# Changing a nanobody against a Thermoproteaceae AAA+ ATPase domain-containing protein

The target is an AAA+ ATPase domain-containing protein from Thermoproteaceae: MFTVFIVGTAGSGKTTLVSTFAEWLENNQYDVAIVNLDPAVEYVPYIPDIDIRDVVSARELMRKYKLGPNGSIIAAIDMLAVRAQEIKSQIMDIGANYVLIDTPGQMELFAFRSVGSVLINRLSMDRSAVVFVIDATQAQTPSGYVSSMLLALSTQFRFNMPQVNVLNKIDLLDRSVVDEILEWSEETDLLREALMSNQANKLEADLSVRLSDILTAIGTIPRPIPISAKTGEGLDALYRVLHNVYVGGSDYDYLE

The starting nanobody, numbered sequentially rather than by an antibody scheme: EVQLLESGGGEVQPGGSLRLSCAASGFTFSNYIMSWYRQAPGKQREWVSTIGAVGMTEYAESVKGRFTISRDNAKNTLYLQMSSLRAEDTAVYYCAKLRNDAPYVTSPSSADYWGQGTLVTVKP

In silico complex, binder last:
């Protein structure tokens, strides 16, 4: 069983990726389960096998503790962390090869608060990974790219598990723009030069260059995989990278 | 060094009340789920109550409605307000820091650090 947490900012295409990648895995003869871990989502384009909205009622927490909408989401995440054994048992009972977990879309309430990292760590299995979803339309500038990579680094430190970054929505950009973003991820000198030439504020440019040098020197942030959750482009590459993260087991063990 | 120091135990009449405290140090208290366990003489350590990082709570059925777990993250302190105490509540009460990767809050094996305990005696 390989448990994959899908993380990303609101509007990054995270929930669409869960739906499309689940279909891709099924078409490639894998059993897949989908977990909705977002207490605030109204609509998802998939049928979850486990839906935490059935486990924890954000409305009941709002009433009981007199919370606002954001407070009720935080409380729901905290209650899920306290009841993590219930969720883990349901996941284990399904027995799927892959478990895709659609995490809350409001990263300021989930990924950047202690309650979110507690929940993820208590739900993690022996073989777990994070897929961090970057919106390519926000990463098409050098500063936007560095900002997106800093968010990816933050989640990697908070969740303390293997992480794969994806550059989503490449279907919305010209190929030359996508290629330029990927060149920044591969060639430190090109990113540095682009940062210096695109900044009006010299101090801001220098800080951005120093941050980008640190990000590449750490070597713990994988370069992003270009994908389209909408069209399915690049999902084979995502699968191959996730398979390498699963090192210590063979995918043929699940084909039988 | 992780340290958990319980206090507030003592003798009380049936129907009485006590408030237990646990001072925590050596870790980022606000990042962890915290629990109370108890151990009566000759019995196994049993789960009493758990509190999430921002205050969501669960209780053992035997104490629900009588005990209230709380935390003050600014003071790094865990509390257990006990009321309507009964003879069967007599035990050593332990503060526990739970591992963030352990899903079973009711199992003592989910705790990575324990306090020394504080004795609560409810007179027969």
């Amino acid at each position: 069983m390989f448990t994959v947490f899908i993380v990303g900012t609101a509007g990054s295409g995270k929930t669409t990726l869960v739906s499309t990648f689940a279909e891709w895995l099924e078409n490639n003869q894998y059993d897949v389960a989908i977990v909705n871990l977002d207490p605030a989502v109204e609509y998802v384009p998939y049928i979850p096998d486990i839906d935490i909205r059935d486990v924890v009622s954000a409305r009941e927490l709002m009433r009981k503790y007199k919370l606002g909408p954001n407070g009720s989401i935080i409380a729901a995440i905290d209650m899920l962390a306290v009841r993590a054994q219930e969720i883990k048992s349901q996941i284990m009972d399904i027995g799927a090869n892959y478990v895709l977990i659609d995490t809350p879309g409001q990263m300021e309430l989930f990924a950047f608060r202690s309650v979110g990292s507690v929940l993820i760590n208590r739900l993690s299995m022996d073989r777990s990974a994070v897929v961090f979803v970057i919106d390519a339309t926000q990463a098409q500038t050098p500063s936007g790219y560095v900002s997106s990579m800093l968010l990816a680094l933050s989640t990697q430190f908070r969740f303390n598990m293997p992480q794969v970054n994806v550059l989503n929505k490449i279907d919305l950009l010209d190929r030359s723009v996508v290629d330029e973003i990927l060149e920044w991820s591969e060639e430190t000198d090109l990113l540095r030069e682009a940062l210096m030439s695109n900044q009006a504020n010299k101090l801001e440019a220098d800080l951005s260059v120093r941050l980008s040098d640190i990000l590449t020197a750490i070597g713990t942030i994988p370069r992003p995989i270009p994908i389209s959750a909408k069209t399915g482009e690049g999902l084979d590459a995502l699968y191959r990278v996730l398979h390498n993260v699963y090192v210590g087991g063979s995918d043929y063990d699940y084909l039988e | 060094e992780v340290q958990l120091l319980e206090s507030g135990g003592g003798e009380v009449q049936p129907g009485g009340s006590l408030r237990l405290s646990c001072a925590a140090s050596g870790f980022t208290f606000s990042n962890y789920i915290m629990s109370w366990y108890r151990q009566a003489p000759g019995k196994q350590r049993e789960w009493v109550s758990t509190i999430g990082a921002v205050g969501m709570t669960e209780y053992a059925e035997s104490v629900k409605g009588r005990f209230t777990i709380s935390r003050d993250n600014a003071k790094n302190t865990l509390y257990l307000q006990m009321s309507s105490l009964r003879a069967e509540d007599t035990a050593v009460y332990y503060c526990a820091k739970l591992r963030n990767d352990a899903p079973y809050v009711t199992s003592p094996s989910s705790a990575d650090y324990w306090g020394q305990g504080t004795l609560v005696t409810v007179k027969p």

Every structure and binding change here is a computed prediction, not a measurement.

## Mutant 1: N to D at position 100

This change is flagged for a possible loss of predicted affinity against the starting design, our first reference. In CDR3, binder N100 rests against target V118 and forms a backbone-to-backbone hydrogen bond with target R122. The mutant has no reliable pose, so its contacts cannot explain the loss, though a charge beside hydrophobic V118 may be costly.

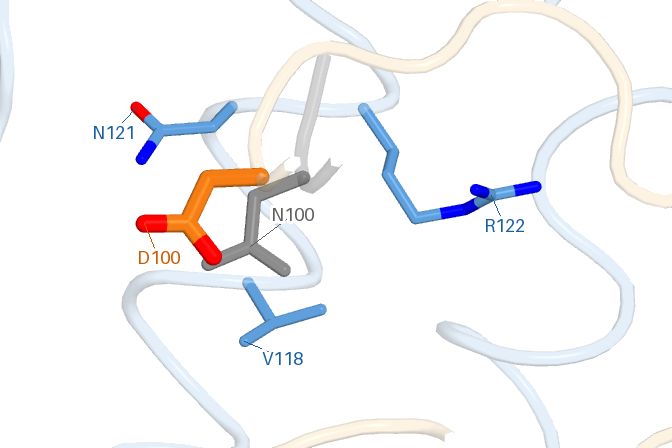
N to D at position 100, with the old side chain gray, the new one orange, and target V118, N121 and R122 blue. The close-ups each come from a single predicted structure, whose polar contacts are dashed; the description keeps to bonds found in a majority of the models.

## Mutant 2: G to E at position 52

Here is the call: predicted binding is sharply down. Binder G52, in CDR2, only grazes target D78 and V82, and the glutamate version cannot be placed with confidence. A long acidic side chain probably crowds the target helix and may also repel D78.

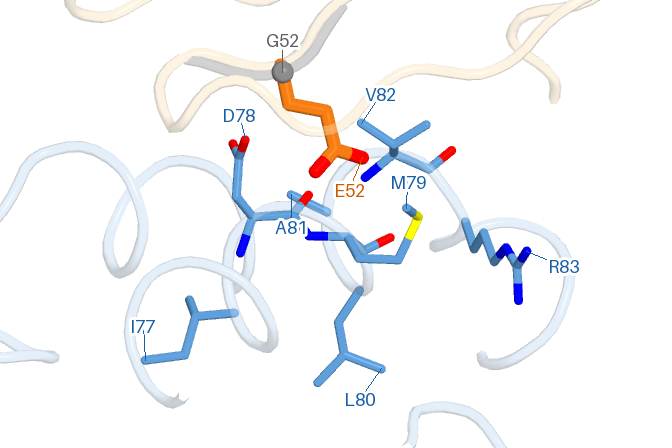
G to E at position 52, overlaid on the reference pose near target D78, A81 and V82.

## Mutant 3: N to I at position 100

Our calculations indicate that isoleucine strongly disfavors complex formation. No dependable pose emerges to compare with the asparagine's contacts to target V118 and R122. Since charged and hydrophobic replacements both fare worse, the loop may rely on asparagine's neutral amide or its backbone preferences.

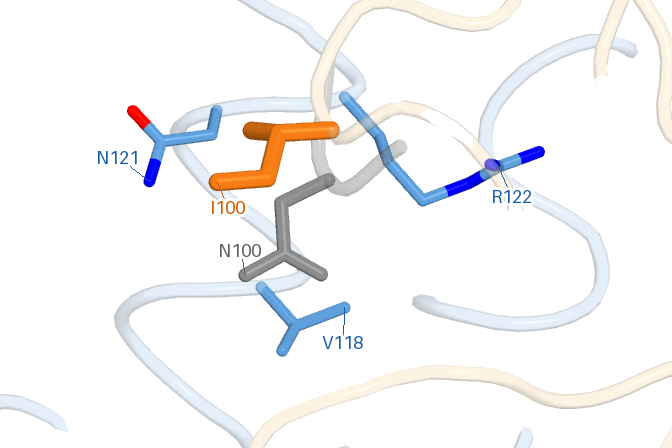
N to I at position 100, beside target V118, N121 and R122.

## Mutant 4: A to S at position 53

Against the reference, this mutant loses heavily on predicted affinity. Binder A53 hydrogen-bonds through its backbone to target D78, whereas the serine mutant's pose is uncertain. Serine could offer the same backbone bond, so the trouble may be a hydroxyl that is costly to bury near target V115 and V118.

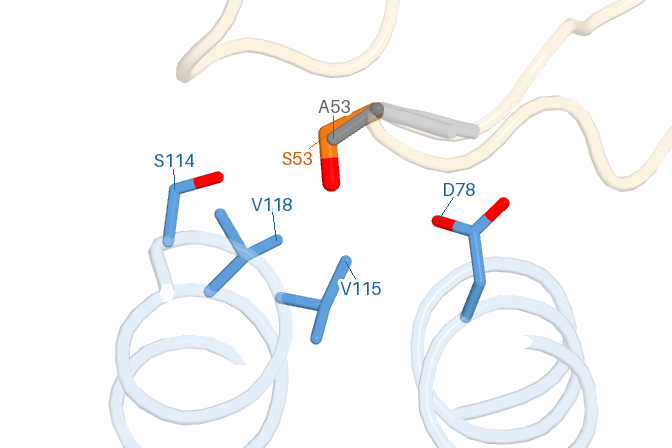
A to S at position 53, overlaid on the reference pose with target D78, S114, V115 and V118.

## Mutant 5: P to A at position 103

Due to this change, the modelled interaction is reinforced, and the mutant becomes the reference. Like proline, binder A103 lies against target A84 and K88 and makes backbone hydrogen bonds to Q85 and R122. The unchanged contacts do not explain the gain. Perhaps removing the proline ring lets CDR3 make them with less strain.

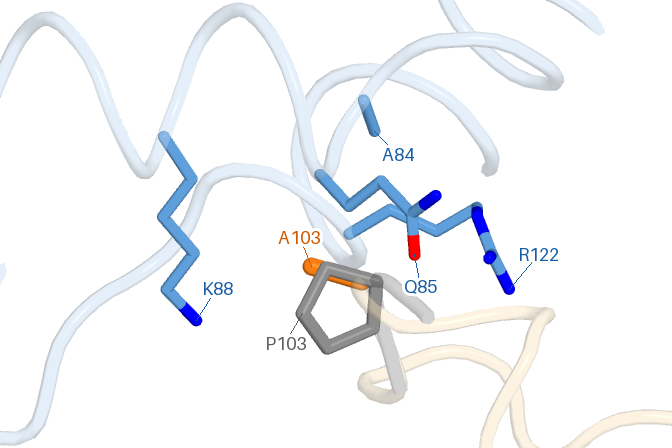
P to A at position 103, among target A84, Q85, K88 and R122.

## Mutant 6: N to D at position 31 and A to T at position 103

This pair is flagged as possibly making no difference to predicted affinity, so the reference stays. In CDR1, binder N31 skims target S114 and V118, while D31 settles against S114. Binder T103 adds hydrogen bonds to target K88 and the R122 backbone, but trades the backbone-to-backbone bond with Q85 for packing. These exchanges may cancel, or one change may mask the other.

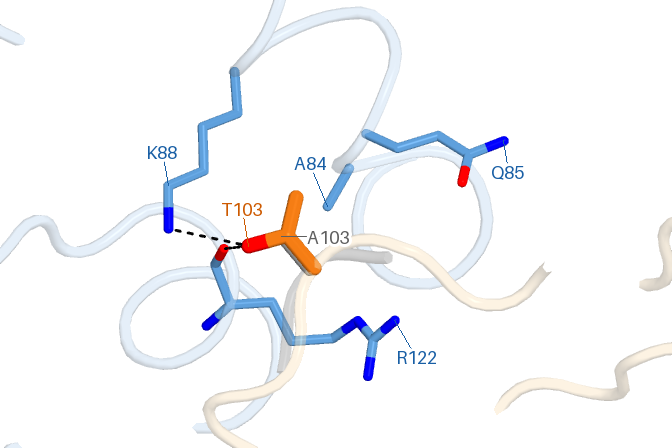
A to T at position 103, with target A84, Q85, K88 and R122.

## Mutant 7: A to L at position 53

The call for leucine is that predicted binding is far up, making this the new reference. Binder L53 keeps the backbone bond to target D78 and now packs against S114, V115 and V118. Binder N100 also regains contact with target V118.

The two valines offer a nonpolar surface that alanine seems too short to cover. That reading also fits the serine result: this spot appears to reward hydrophobic bulk and penalize a small polar group.

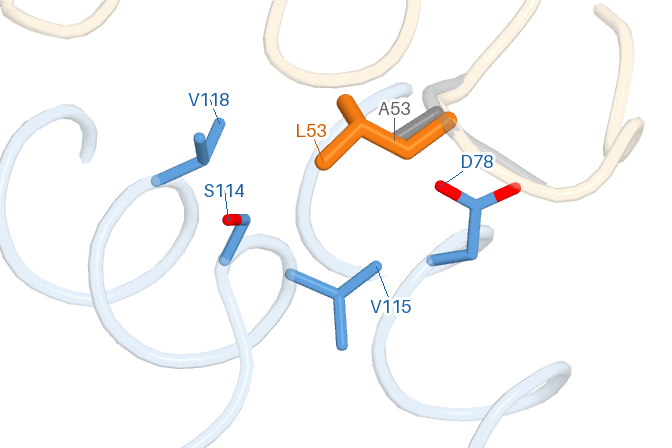
A to L at position 53, with target D78, S114, V115 and V118.

## Mutant 8: A to E at position 102 and Y to N at position 104

Our calculations indicate that the pair favors complex formation, and both changes enter the reference. Binder E102 keeps alanine's backbone hydrogen bond to target R122. Binder N104 leans on target Q85 as tyrosine does and adds a backbone hydrogen bond to it, while binder A103 gains packing against the same glutamine.

A closer fit around Q85 may help, as may an acid near R122, although no salt bridge appears. Neither change is tested alone, so neither gets individual credit.

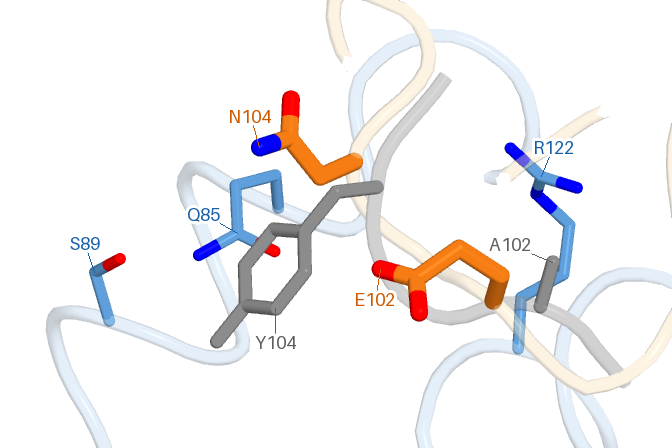
A to E at position 102 and Y to N at position 104, near target Q85, S89 and R122.

## Mutant 9: G to K at position 52

Against the reference, the lysine mutant loses by a wide margin on expected affinity. Glycine's glancing approach to target D78 and V82 gives way to an unreliable pose. If repulsion from D78 were glutamate's only problem, a positive charge should help. Both charges fail, which suggests a lack of room.

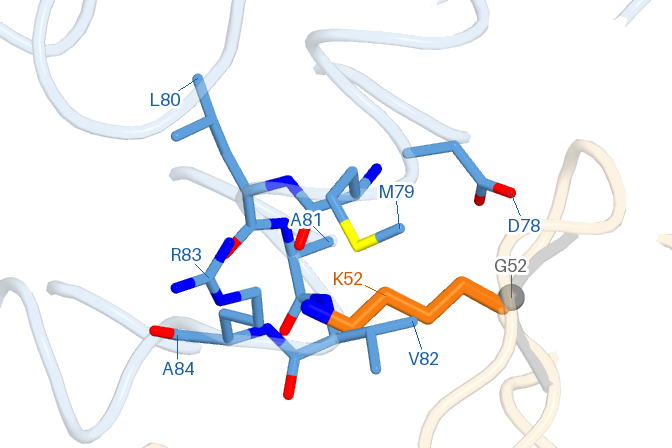
G to K at position 52, overlaid on the reference pose near target D78, A81 and V82.

## Mutant 10: N to V at position 104

With this change, the modelled interaction is essentially undisturbed, and the reference keeps N104. Binder V104 still touches target Q85 but lacks the backbone hydrogen bond. That bond therefore seems dispensable, a reason not to credit it for the gain in mutant 8.

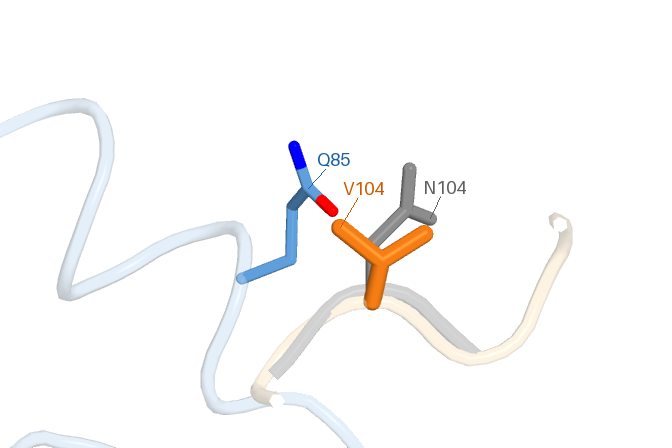
N to V at position 104, beside target Q85.

## Mutant 11: I to W at position 51 and V to I at position 54

The flag on this pair is a possible large loss of predicted affinity. Binder I51 only brushes target V82, and W51 makes no lasting target contact. Binder I54 keeps valine's contacts with target I74 and D78, including the backbone bond, and adds A75.

Elsewhere, binder N31 loses the hydrogen bond it makes to target S114 in the reference, and binder I33 comes off target V118. Bulky tryptophan may displace CDR1 from within the nanobody, but the two changes cannot be separated.

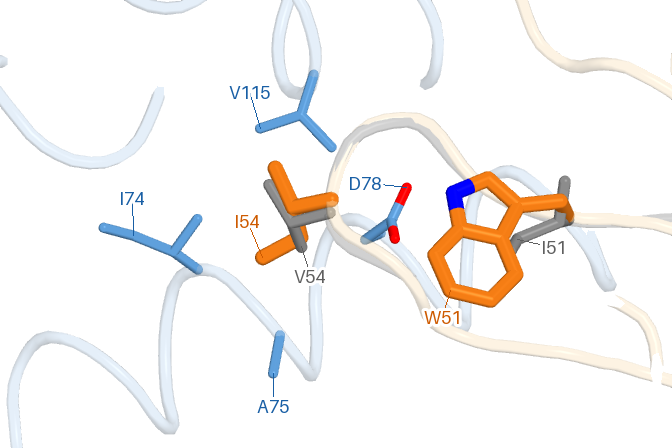
I to W at position 51 and V to I at position 54, with target I74, A75, D78 and V115.

## Mutant 12: G to Y at position 55

Here the call is that computed binding is down. Binder Y55 retains glycine's backbone bond to target D78 and reaches Y65, L67 and A75. However, binder T50, V54 and M56 lose their packing against target V82, I74 and A75, respectively. The ring seems to make its contacts at the expense of the surrounding loop's fit.

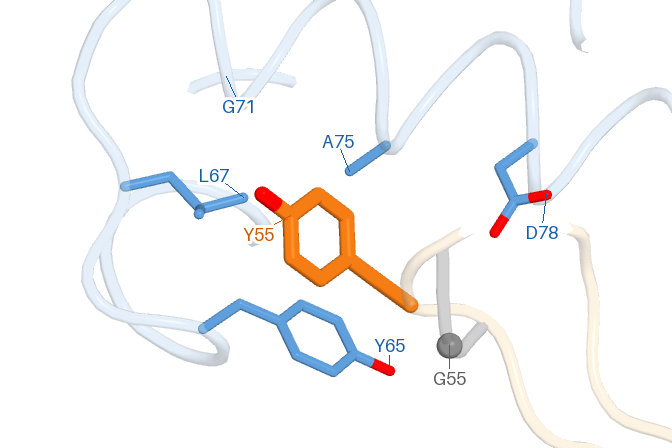
G to Y at position 55, with target Y65, L67, A75 and D78.

## Mutant 13: N to D at position 31

Our calculations indicate that this change is about neutral toward complex formation, and it is not carried forward. Binder D31 preserves asparagine's hydrogen bond to target S114 and adds packing there. A serine hydroxyl can partner either an amide or a carboxylate, which may explain the tolerance.

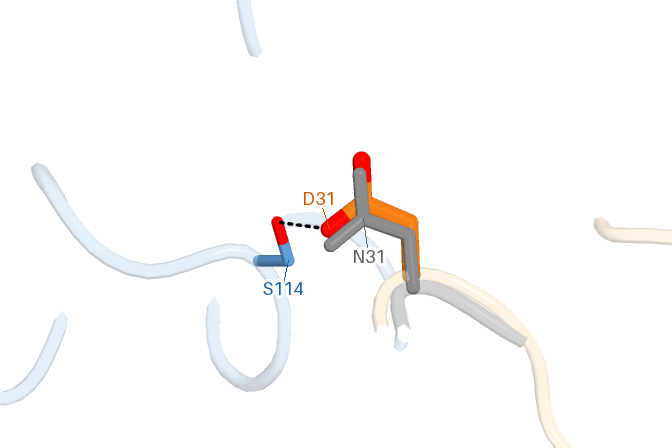
N to D at position 31, beside target S114.

## Mutant 14: G to E at position 52

Against the current reference, this mutant loses badly on predicted affinity. As in mutant 2, glycine sits lightly against target D78 and V82, and glutamate leaves no trustworthy pose. The changes adopted since then do not rescue it, consistent with a local space limit.

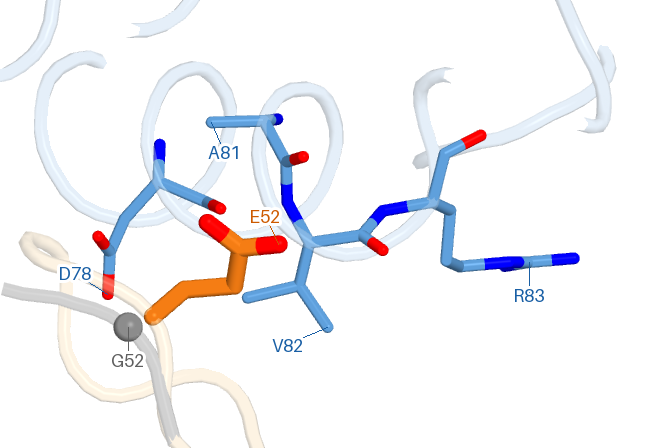
G to E at position 52, overlaid on the reference pose with target D78, A81, V82 and R83.

## Mutant 15: N to T at position 104

This change leaves the predicted strength of the interaction about the same, so the reference stands. Binder T104 stays against target Q85 but makes its backbone hydrogen bond to R122 instead, while binder T50 loses contact with target V82. Asparagine, valine and threonine all reach Q85, which may be all this position needs.

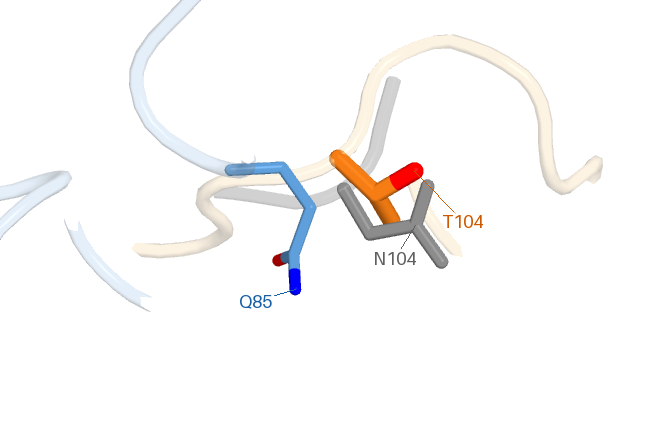
N to T at position 104, beside target Q85.

## The final design

The best design overall is mutant 8: EVQLLESGGGEVQPGGSLRLSCAASGFTFSNYIMSWYRQAPGKQREWVSTIGLVGMTEYAESVKGRFTISRDNAKNTLYLQMSSLRAEDTAVYYCAKLRNDEANVTSPSSADYWGQGTLVTVKP

It carries A to L at position 53, A to E at position 102, P to A at position 103 and Y to N at position 104. Its interface is confidently modelled, and its predicted binding is far better than the starting design's.

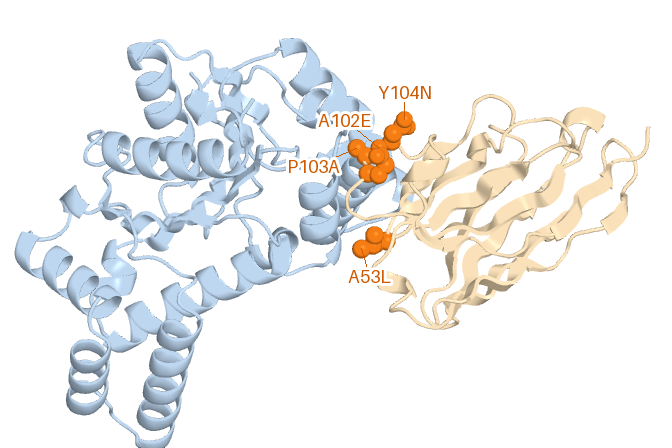
The whole final complex, with the target pale blue, the binder pale orange and the changed side chains as orange spheres.

## What this target wants from a binder

The predictions favor a CDR2 that lies close against the target's helices, with the backbone of binder positions 53 to 56 hydrogen-bonding to target D78. Around that anchor they favor hydrophobic side chains, most clearly leucine at binder position 53 against target V115 and V118. Binder V54 covers target I74, binder M56 meets target Y65, A75 and M79, and binder I33 spans target A81, V82, V118 and R122. Binder E58 adds a salt bridge to target R83. Positions 33, 56 and 58 are never varied, so their preferences are inferred from contacts alone.

In CDR3, the predictions favor backbone hydrogen bonds to target R122 and Q85, with asparagine at binder position 100 and alanine over proline at 103. Binder E102 and N104 help as a pair, although valine or threonine serves about equally at 104. Position 31 accepts asparagine or aspartate.

On the binder, they disfavor replacing G52 with a long side chain of either charge, serine at 53, tyrosine at 55, aspartate or isoleucine at 100, and W51 combined with I54. Added bulk is favored where it reaches nonpolar surface without dislodging neighboring contacts.